Swapping residues in an antibody Fv against lysyl-tRNA synthetase

The target is lysyl-tRNA synthetase from Vibrionaceae, possibly a single domain of it.

Target sequence: MKLKQLKSWIQAHPDNVPHCYVIAHAGGAQYVVEVDVKQKLEPLKEDHTDEVMHFDSLDQVSEKLRKIGVKQATLRLMDPYDEFGPAEASCKEDMDITL

Starting antibody, heavy then light chain, each numbered sequentially from its first residue: VH: EVQLQESGPSLVKPSQTLSLTCSVTGDSIINHILSWIRKFPGNKLEYMGYIISSRIKNYHPSLKSRISITRDTSKNQYYLQLNSVTTEDTATYYCARYRDEYWGQGTSVTVSS VL: DIVLTQSPATLSVTPGDSVSLSCRASQSVENNLHWYQQKSHESPRLLIKYTSILLSGIPSRFSGSGSGTDFTLSINSVETEDFGMYFCQQRYSNIITFGGGTKLEIK

This is the structural model for those sequences.
Amino acid sequence: MKLKQLKSWIQAHPDNVPHCYVIAHAGGAQYVVEVDVKQKLEPLKEDHTDEVMHFDSLDQVSEKLRKIGVKQATLRLMDPYDEFGPAEASCKEDMDITL
Amino acid sequence: EVQLQESGPSLVKPSQTLSLTCSVTGDSIINHILSWIRKFPGNKLEYMGYIISSRIKNYHPSLKSRISITRDTSKNQYYLQLNSVTTEDTATYYCARYRDEYWGQGTSVTVSS
Amino acid sequence: DIVLTQSPATLSVTPGDSVSLSCRASQSVENNLHWYQQKSHESPRLLIKYTSILLSGIPSRFSGSGSGTDFTLSINSVETEDFGMYFCQQRYSNIITFGGGTKLEIK
């Protein structure tokens, strides 16, 4: 889903905003956004390049989402690498956040 | 290596505001979730809250009316402010990173007249 | 709030004994249950994350098991350095809580 598509959706349906997941990779060093579209997660993409949008901080991604009208999201910590867990037992954590 | 260090007063009078600083060396705080935890006399631990970003925070419901956690990424520090303290706030205060692998040494705070 | 009940409150043992410490949650926390050790005059130290994952540098005599509501920390052949407080923590809920602790002391 492109950024303009998500923004247009929110403007048209402010009471039915698609749920957004902020995905933290590499122990939080880089973030991507996935949008729940009809029970399928789709990456949020740049409008012009069709490339997946990447963010360098939670401040950066939360400001972007807030500006387009996203009020709540799930922060998903996908990689327990920074906690030095066993490779075969990867555990994700979901945290509800208010933007 | 990563080190966290608490600093602040060891004695605070009732009704005053407790202010603590956690100084972090060895890594940037910008991409980490940062916590304050306290241990009461009698060995009870309480998770006070955490800061995820400059705007995104989560506080224990019993503390929401008087707690504030903030950070300054340019100083690599984050802060606890606890308003209107009572003797029941006497505890050892720890700063820690979320998932709690790195903890500060702790700072003892007594609330007394 | 999810209440974590640890038992026993105190466990007196001789070095070389094997022990088990219990943590029971008031509702399921799935595998999001973690174990900390705190020795006198030290900060808490994470031993085990997600029920059974041993942190790097923690001796292999420590292990964790359980799921849902019932969790166990096991120590095979307790050493003198193991005496202290042990706490369980859950992060399943946004309101993170600790158990009341078990004191492991020398008999």

Every structure and every effect described here comes from a structure prediction model's view of the interface, and none has been confirmed by experiment.

Is predicted binding better after heavy Arg55Leu/heavy Arg99Lys/light Ile53Arg, or not? In the parent sequence, heavy Arg55 in CDR-H2 lies against target Arg66, a residue of the same charge. Heavy Arg99 in CDR-H3 rests on target Leu77, and light Ile53 in CDR-L2 makes only slight contact with target Cys91. Not better: it is predicted to be far worse, and the parent sequence stays. The model finds no placement of this mutant it can trust, so there are no new contacts to read, and nothing shows which of the three swaps does the damage.

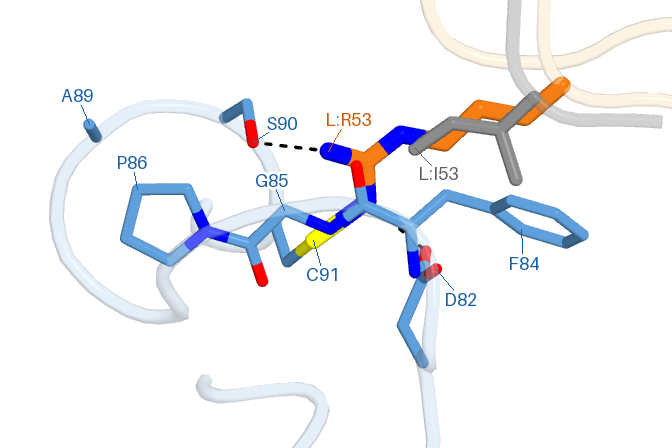
Close-up of light Ile53Arg, old side chain gray and new one orange, with target Asp82, Phe84, Gly85, Pro86, Ala89, Ser90 and Cys91 in blue. In every panel, a dashed line is a polar contact in that particular model; some don't hold up in repeat predictions, and the text doesn't count them.

For my report I need a short answer, if you would be so kind: what is the expected effect of heavy Tyr98Glu on binding? Heavy Tyr98 sits in CDR-H3, where it lies against target Leu77 and Met95 and hydrogen-bonds to target Glu93. The swap is expected to diminish binding, and by a large margin, so the parent sequence is kept. The mutant's position on the target is too uncertain to describe. A likely reason is charge: glutamate would bring a second negative group close to Glu93.

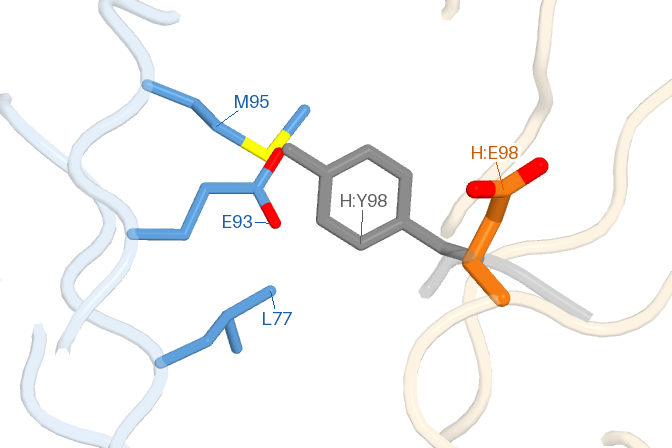
Close-up of heavy Tyr98Glu, with target Leu77, Glu93 and Met95.

Does heavy Ile33Tyr render the binder less effective at binding the target? Heavy Ile33, in CDR-H1, makes apolar contact with target Met95. Yes, much less effective, by prediction, and the parent sequence is unchanged. No dependable contacts can be listed for the new tyrosine. It is considerably larger than isoleucine, so it may simply not fit in the same space.

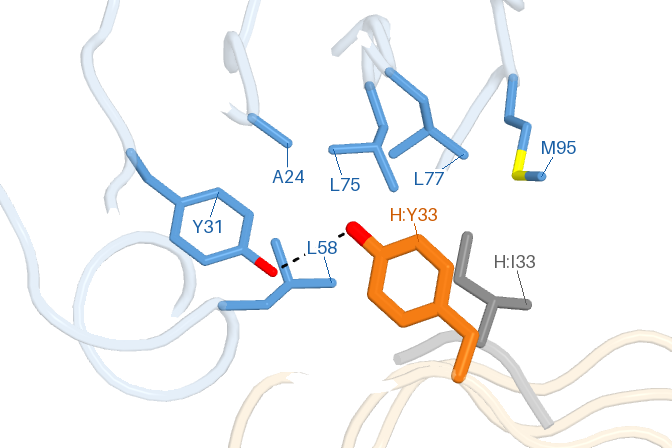
Close-up of heavy Ile33Tyr, with target Ala24, Tyr31, Leu58, Leu75, Leu77 and Met95.

If the heavy Ser53Met/light Ile53Tyr/light Asn94Leu mutant were made, would it lose its grip on the target? Heavy Ser53 in CDR-H2 touches target Leu58 and hydrogen-bonds to target Asp59. The two light-chain residues do little: Ile53 grazes Cys91, and Asn94 in CDR-L3 grazes Met95 and Asp96. Yes, its grip is predicted to loosen badly, and the parent sequence stands. The modelled pose is not reliable enough to show what the new residues do. Methionine cannot replace the serine's hydrogen bond to Asp59, which may contribute, but the three swaps cannot be told apart.

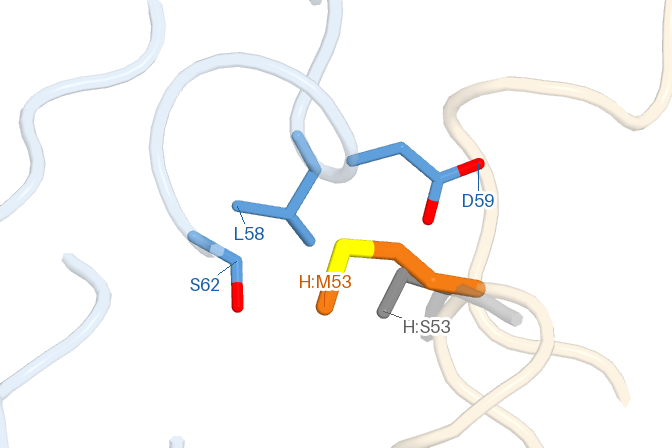
Close-up of heavy Ser53Met, with target Leu58, Asp59 and Ser62.

Does the heavy Asn31Gly/heavy Ile52Arg/light Asn32Arg mutant still hold onto the target as well as before? Heavy Asn31 in CDR-H1 lies against target Gly28, and its side chain hydrogen-bonds to the backbone of Gly28 and Asp56. Heavy Ile52 in CDR-H2 covers target Leu58 and Leu75, while light Asn32 in CDR-L1 only brushes Glu93. No, it is predicted to hold on far less well, and the parent sequence carries on. The new contacts cannot be read with confidence. Putting a charged arginine where isoleucine met two leucines is a plausible contributor, though not an isolated one.

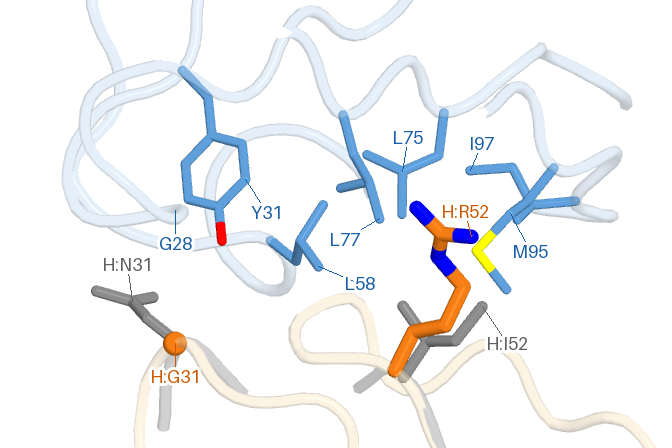
Close-up of heavy Asn31Gly and heavy Ile52Arg, the mutant laid onto the earlier design's pose, with target Gly28, Tyr31, Leu58, Leu75, Leu77, Met95 and Ile97.

Is predicted binding better after heavy Asn31Tyr, or not? This swap alone replaces the CDR-H1 asparagine that hydrogen-bonds to the backbone of target Gly28 and Asp56. Not better. It is predicted to be worse, though the drop is not among the largest, and the parent sequence is retained. Where the tyrosine ends up is unclear. The loss probably reflects the missing amide side chain, whose place a bulky ring fills poorly.

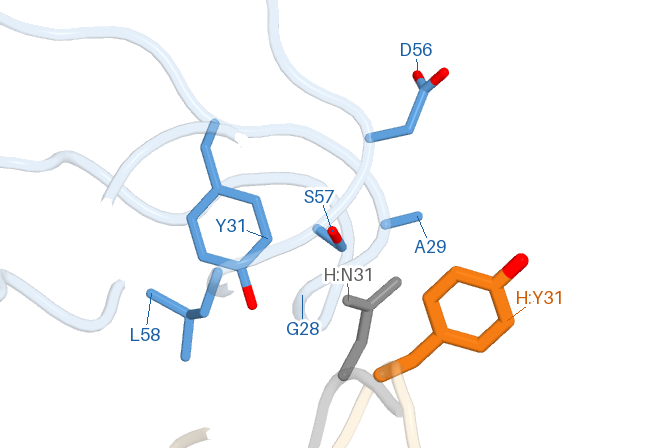
Close-up of heavy Asn31Tyr, with target Gly28, Ala29, Tyr31, Asp56, Ser57 and Leu58.

For my report I need a short answer, if you would be so kind: what is the expected effect of heavy Ser53Phe/light Ser56Ala/light Arg91Lys on binding? Heavy Ser53 touches target Leu58 and hydrogen-bonds to Asp59. Light Ser56 in CDR-L2 has no lasting contact with the target, and light Arg91 in CDR-L3 forms a salt bridge with target Glu93. The mutant is expected to bind far less well, so the parent sequence stays in place. The model does not commit to a pose. Phenylalanine cannot make serine's hydrogen bond, but whether that swap or another matters most is unknown.

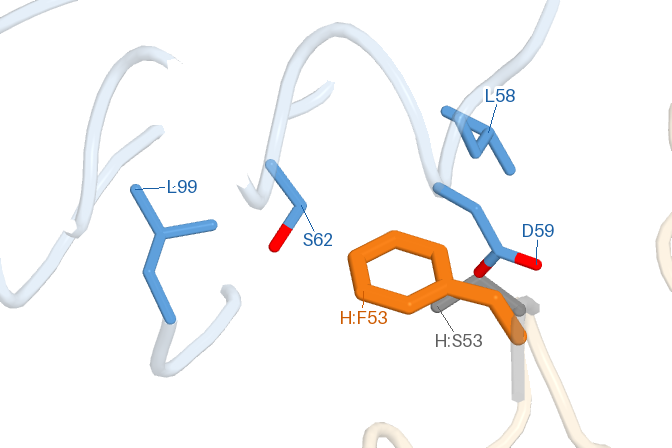
Close-up of heavy Ser53Phe, with target Leu58, Asp59, Ser62 and Leu99.

Does heavy Ile33Leu/light Leu55Phe/light Arg91Glu render the binder less effective at binding the target? Heavy Ile33 meets target Met95, light Leu55 in CDR-L2 has no steady target contact, and light Arg91 pairs with Glu93. Yes, far less effective, by prediction, and the parent sequence does not change. No new contact is certain enough to report. Light Arg91Glu would set two negative charges near each other, a likely part of the problem, but the swaps came together.

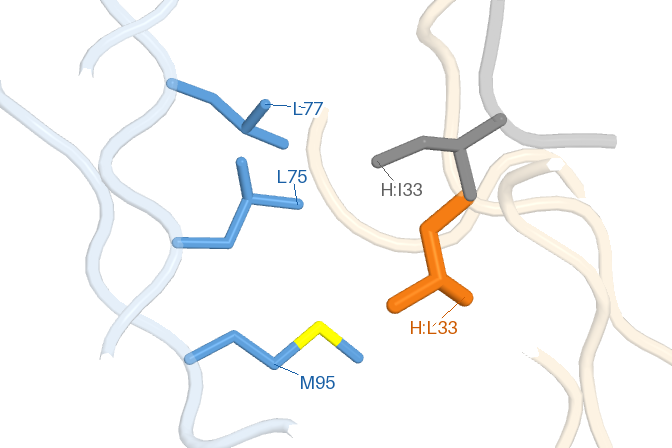
Close-up of heavy Ile33Leu, with target Leu75, Leu77 and Met95.

If the heavy Ile33Val mutant were made, would it lose its grip on the target? The residue is again the CDR-H1 isoleucine against Met95, and valine is its slightly smaller apolar relative. Yes, its grip is predicted to loosen greatly, and the parent sequence holds its place. The mutant's pose cannot be trusted, and the known contacts do not explain so large a drop from so small a change.

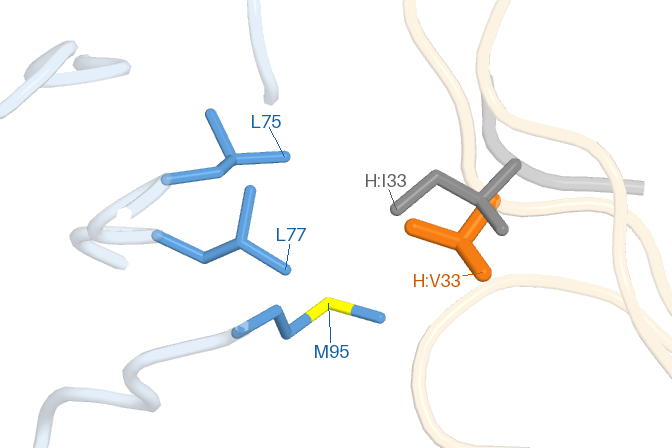
Close-up of heavy Ile33Val, with target Leu75, Leu77 and Met95.

Does the light Ser56Ile mutant still hold onto the target as well as before? Light Ser56 makes no steady contact with the target. Yes, just as well, by prediction: the difference is negligible, and the swap is not carried forward. Isoleucine finds no steady target contact either, which fits the flat result. Elsewhere, heavy Arg99 gains a modelled salt bridge with target Glu93, without any clear overall benefit.

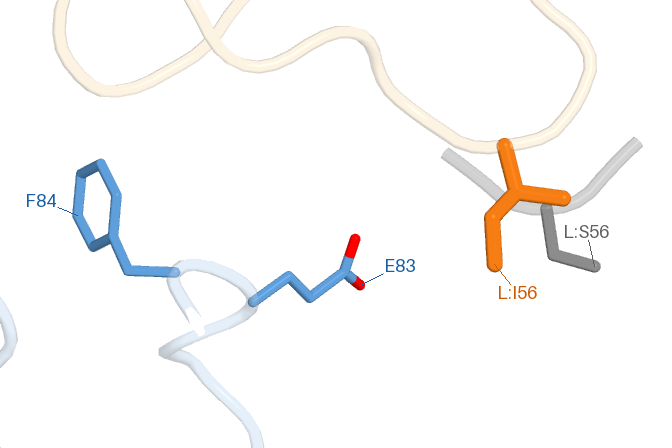
Close-up of light Ser56Ile, with target Glu83 and Phe84.

Is predicted binding better after light Arg91Gly, or not? This mutant tests the CDR-L3 arginine alone, with its salt bridge to target Glu93. Not better. It is predicted to be far worse, and the parent sequence remains. The model gives no firm pose, but the inference is direct: glycine has no side chain with which to answer the charge on Glu93.

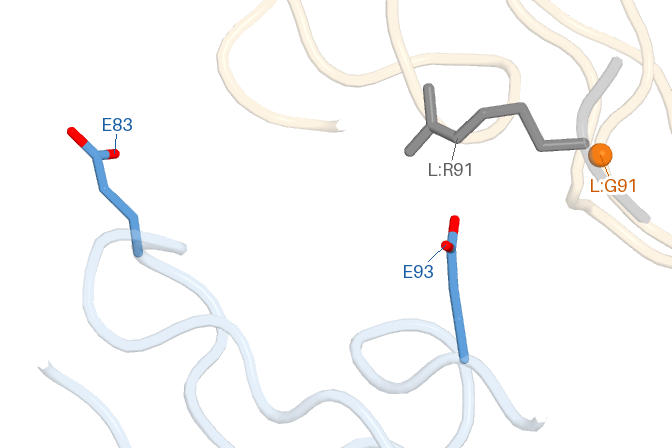
Close-up of light Arg91Gly, with target Glu83 and Glu93.

For my report I need a short answer, if you would be so kind: what is the expected effect of heavy Ile56Ser on binding? Heavy Ile56, in CDR-H2, makes apolar contact with target Ile97. The swap is expected to enhance binding, and the mutant becomes the new parent sequence. Ser56 still touches Ile97, now also touches Thr98, and its side chain hydrogen-bonds to the backbone of Thr98. Nearby, heavy Ile52 trades Leu75 for Met95 and Ile97, and heavy Arg55 gains a hydrogen bond to the backbone of Leu99. The small polar serine probably helps by pairing with a backbone that isoleucine could not.

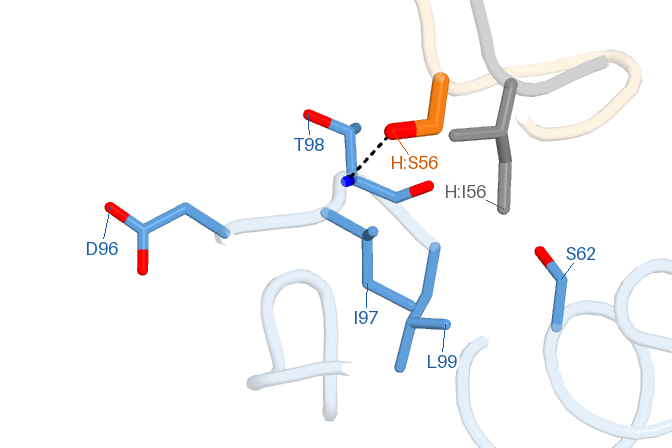
Close-up of heavy Ile56Ser, with target Ser62, Asp96, Ile97, Thr98 and Leu99.

Does heavy Arg55Ile/heavy Ser56Val/light Asn94Gly render the binder less effective at binding the target? In the current parent sequence, heavy Arg55 lies near the like-charged Arg66, touches Leu99 and hydrogen-bonds to the backbone of Leu99. Ser56 has its bond to Thr98, and light Asn94 just reaches Asp96. Yes, far less effective, by prediction, so the parent sequence keeps Ser56. Ile55 now touches Ser62 and Arg66, Val56 touches only Ile97, and Gly94 has no steady contact. Two apolar side chains replace two that hydrogen-bonded to the target's backbone, which may explain the loss, though the share of each swap is unknown.

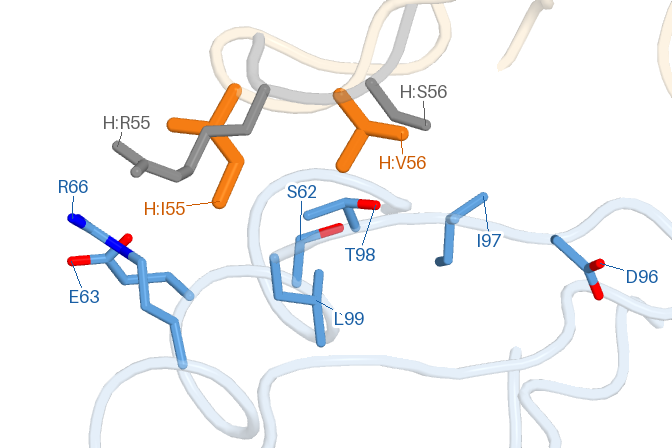
Close-up of heavy Arg55Ile and heavy Ser56Val, with target Ser62, Glu63, Arg66, Asp96, Ile97, Thr98 and Leu99.

If the light Ile53Asp mutant were made, would it lose its grip on the target? In this parent sequence, light Ile53 rests on target Tyr81. Yes, its grip is predicted to loosen, and the parent sequence stays. Asp53 has no steady target contact. Light Asn31 loses its hydrogen bond to the backbone of Ser90, and light Tyr50 loses one to the backbone of Cys91 along with its contact against Glu93. Charged aspartate is probably a poor substitute for an apolar side chain resting on tyrosine.

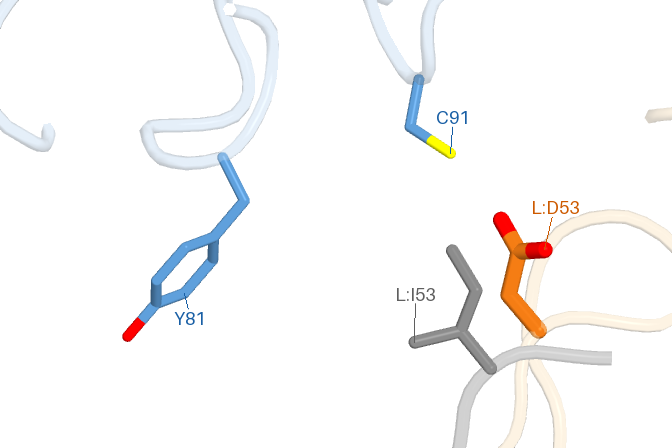
Close-up of light Ile53Asp, with target Tyr81 and Cys91.

Does the heavy Arg55Ile mutant still hold onto the target as well as before? Here the swap stands alone, removing the arginine that sits by Arg66 and hydrogen-bonds to the backbone of Leu99. No, it is predicted to hold on far less well, and the parent sequence is kept. Ile55 touches Leu99 only. Light Asn94 gains a hydrogen bond to Asp96, but heavy Ile30 loses Ser57 and heavy Ser56 loses its contact with Thr98. Relief from the like charge evidently does not suffice, perhaps because isoleucine cannot hydrogen-bond.

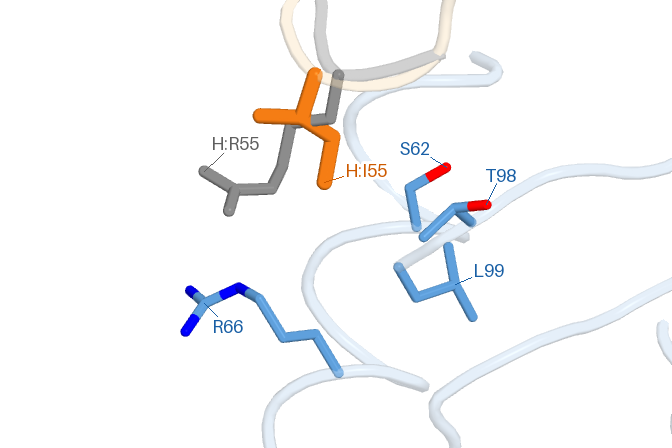
Close-up of heavy Arg55Ile, with target Ser62, Arg66, Thr98 and Leu99.

Is predicted binding better after light Tyr50Glu, or not? Light Tyr50, in CDR-L2, touches target Asp79, Cys91 and Glu93, and hydrogen-bonds to Glu93 and to the backbone of Cys91. Not better. It is predicted to be far worse, and the parent sequence is unaltered. The antibody settles in a different pose, with Glu50 in a salt bridge to Arg66 but close to the like-charged Glu63. Glutamate lacks the aromatic ring and would add negative charge beside Asp79 and Glu93, a likely reason the original pose is lost.

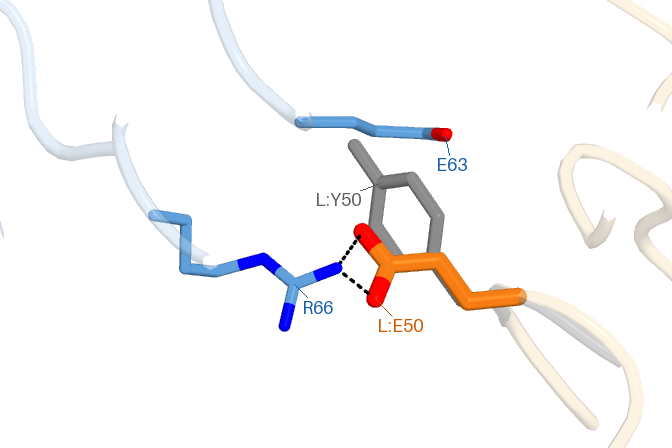
Close-up of light Tyr50Glu, the old binder laid onto the new pose, with target Glu63 and Arg66.

For my report I need a short answer, if you would be so kind: what is the expected effect of heavy Asn31Lys/heavy Arg99Pro/light Tyr50Arg on binding? Heavy Asn31 touches target Tyr31 and hydrogen-bonds to the backbone of Asp56, heavy Arg99 lies against Leu77 and Glu93, and light Tyr50 has the contacts just described. The mutant is expected to bind far less well, and the parent sequence continues. Its pose is too doubtful to interpret. Proline removes a positive charge near Glu93, one possible factor among three swaps.

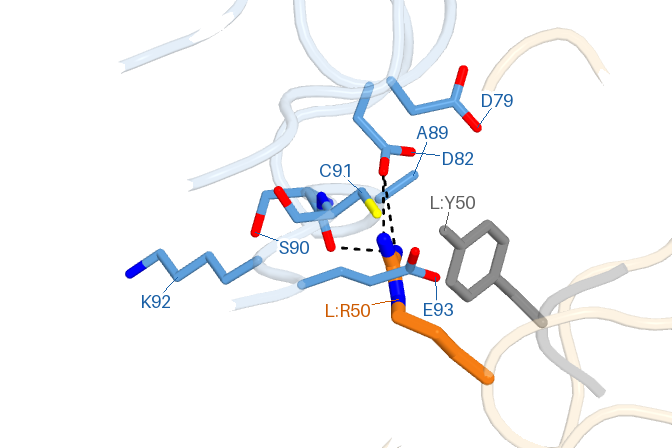
Close-up of light Tyr50Arg, with target Asp79, Asp82, Ala89, Ser90, Cys91, Lys92 and Glu93.

Does heavy Ile30Met/heavy Arg55Thr/light Tyr92Lys render the binder less effective at binding the target? Heavy Ile30 in CDR-H1 touches target Ser57, heavy Arg55 has the contacts already described, and light Tyr92 in CDR-L3 has no steady target contact. No, more effective, by prediction, and this mutant becomes the parent sequence. Met30 still touches Ser57, and Lys92 still has no steady contact. Thr55 touches Leu99, and its side chain hydrogen-bonds to the backbone of Thr98. Threonine removes the like charge near Arg66 yet can still hydrogen-bond, which may help, but the gain belongs to the three swaps jointly.

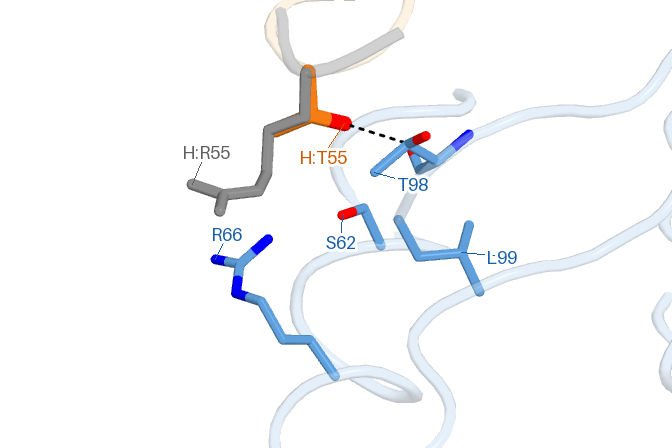
Close-up of heavy Arg55Thr, with target Ser62, Arg66, Thr98 and Leu99.

That last mutant is the overall best. It carries heavy Ile30Met, heavy Arg55Thr, heavy Ile56Ser and light Tyr92Lys, and it is predicted to bind far better than the starting antibody, with moderate confidence in the modelled interface.

Final design: VH: EVQLQESGPSLVKPSQTLSLTCSVTGDSIMNHILSWIRKFPGNKLEYMGYIISSTSKNYHPSLKSRISITRDTSKNQYYLQLNSVTTEDTATYYCARYRDEYWGQGTSVTVSS VL: DIVLTQSPATLSVTPGDSVSLSCRASQSVENNLHWYQQKSHESPRLLIKYTSILLSGIPSRFSGSGSGTDFTLSINSVETEDFGMYFCQQRKSNIITFGGGTKLEIK

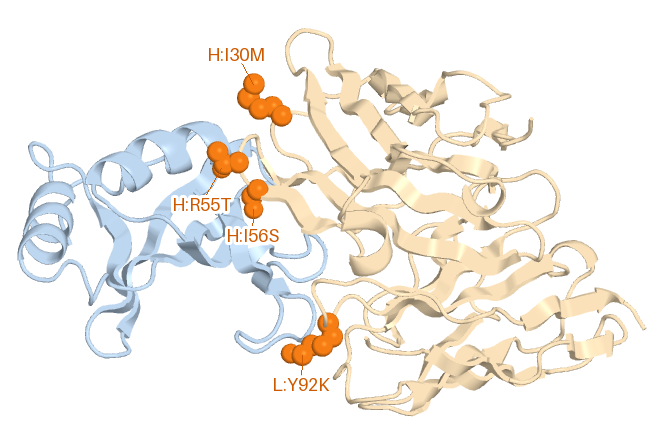
The whole final complex, target pale blue and binder pale orange, with the side chains that differ from the start as orange spheres.

What does this target want from a binder, as far as the predictions go? Along the target's 97 to 99 stretch, they favor small polar side chains in CDR-H2. Serine at heavy 56 helps on its own, and threonine at heavy 55 appears in a winning combination, whereas isoleucine at 55 fails alone. At the apolar patch around Met95, they favor keeping heavy Ile33 exactly, since tyrosine and even valine fail alone. Heavy Asn31 is best kept for its hydrogen bonds to the target's backbone, and heavy Ser53 probably for its place beside Leu58 and Asp59, though it was only changed alongside other residues.

Around Glu93, the predictions favor heavy Tyr98, light Tyr50 and the positive charge of light Arg91. Glutamate fails alone at both tyrosines, and glycine fails alone at Arg91. Heavy Arg99, which also reaches Asp79 in the final model, is probably worth keeping, but its swaps were never isolated. Light Ile53 suits an apolar side chain better than aspartate. Heavy Arg71 and light Lys49 form modelled salt bridges with Asp59 and Asp79 and were never varied. Light Ser56 tolerates isoleucine, so it offers little to gain or lose. Above all, avoid negative charge near Glu93, and avoid trading a side chain that hydrogen-bonds to the target's backbone for a purely apolar one.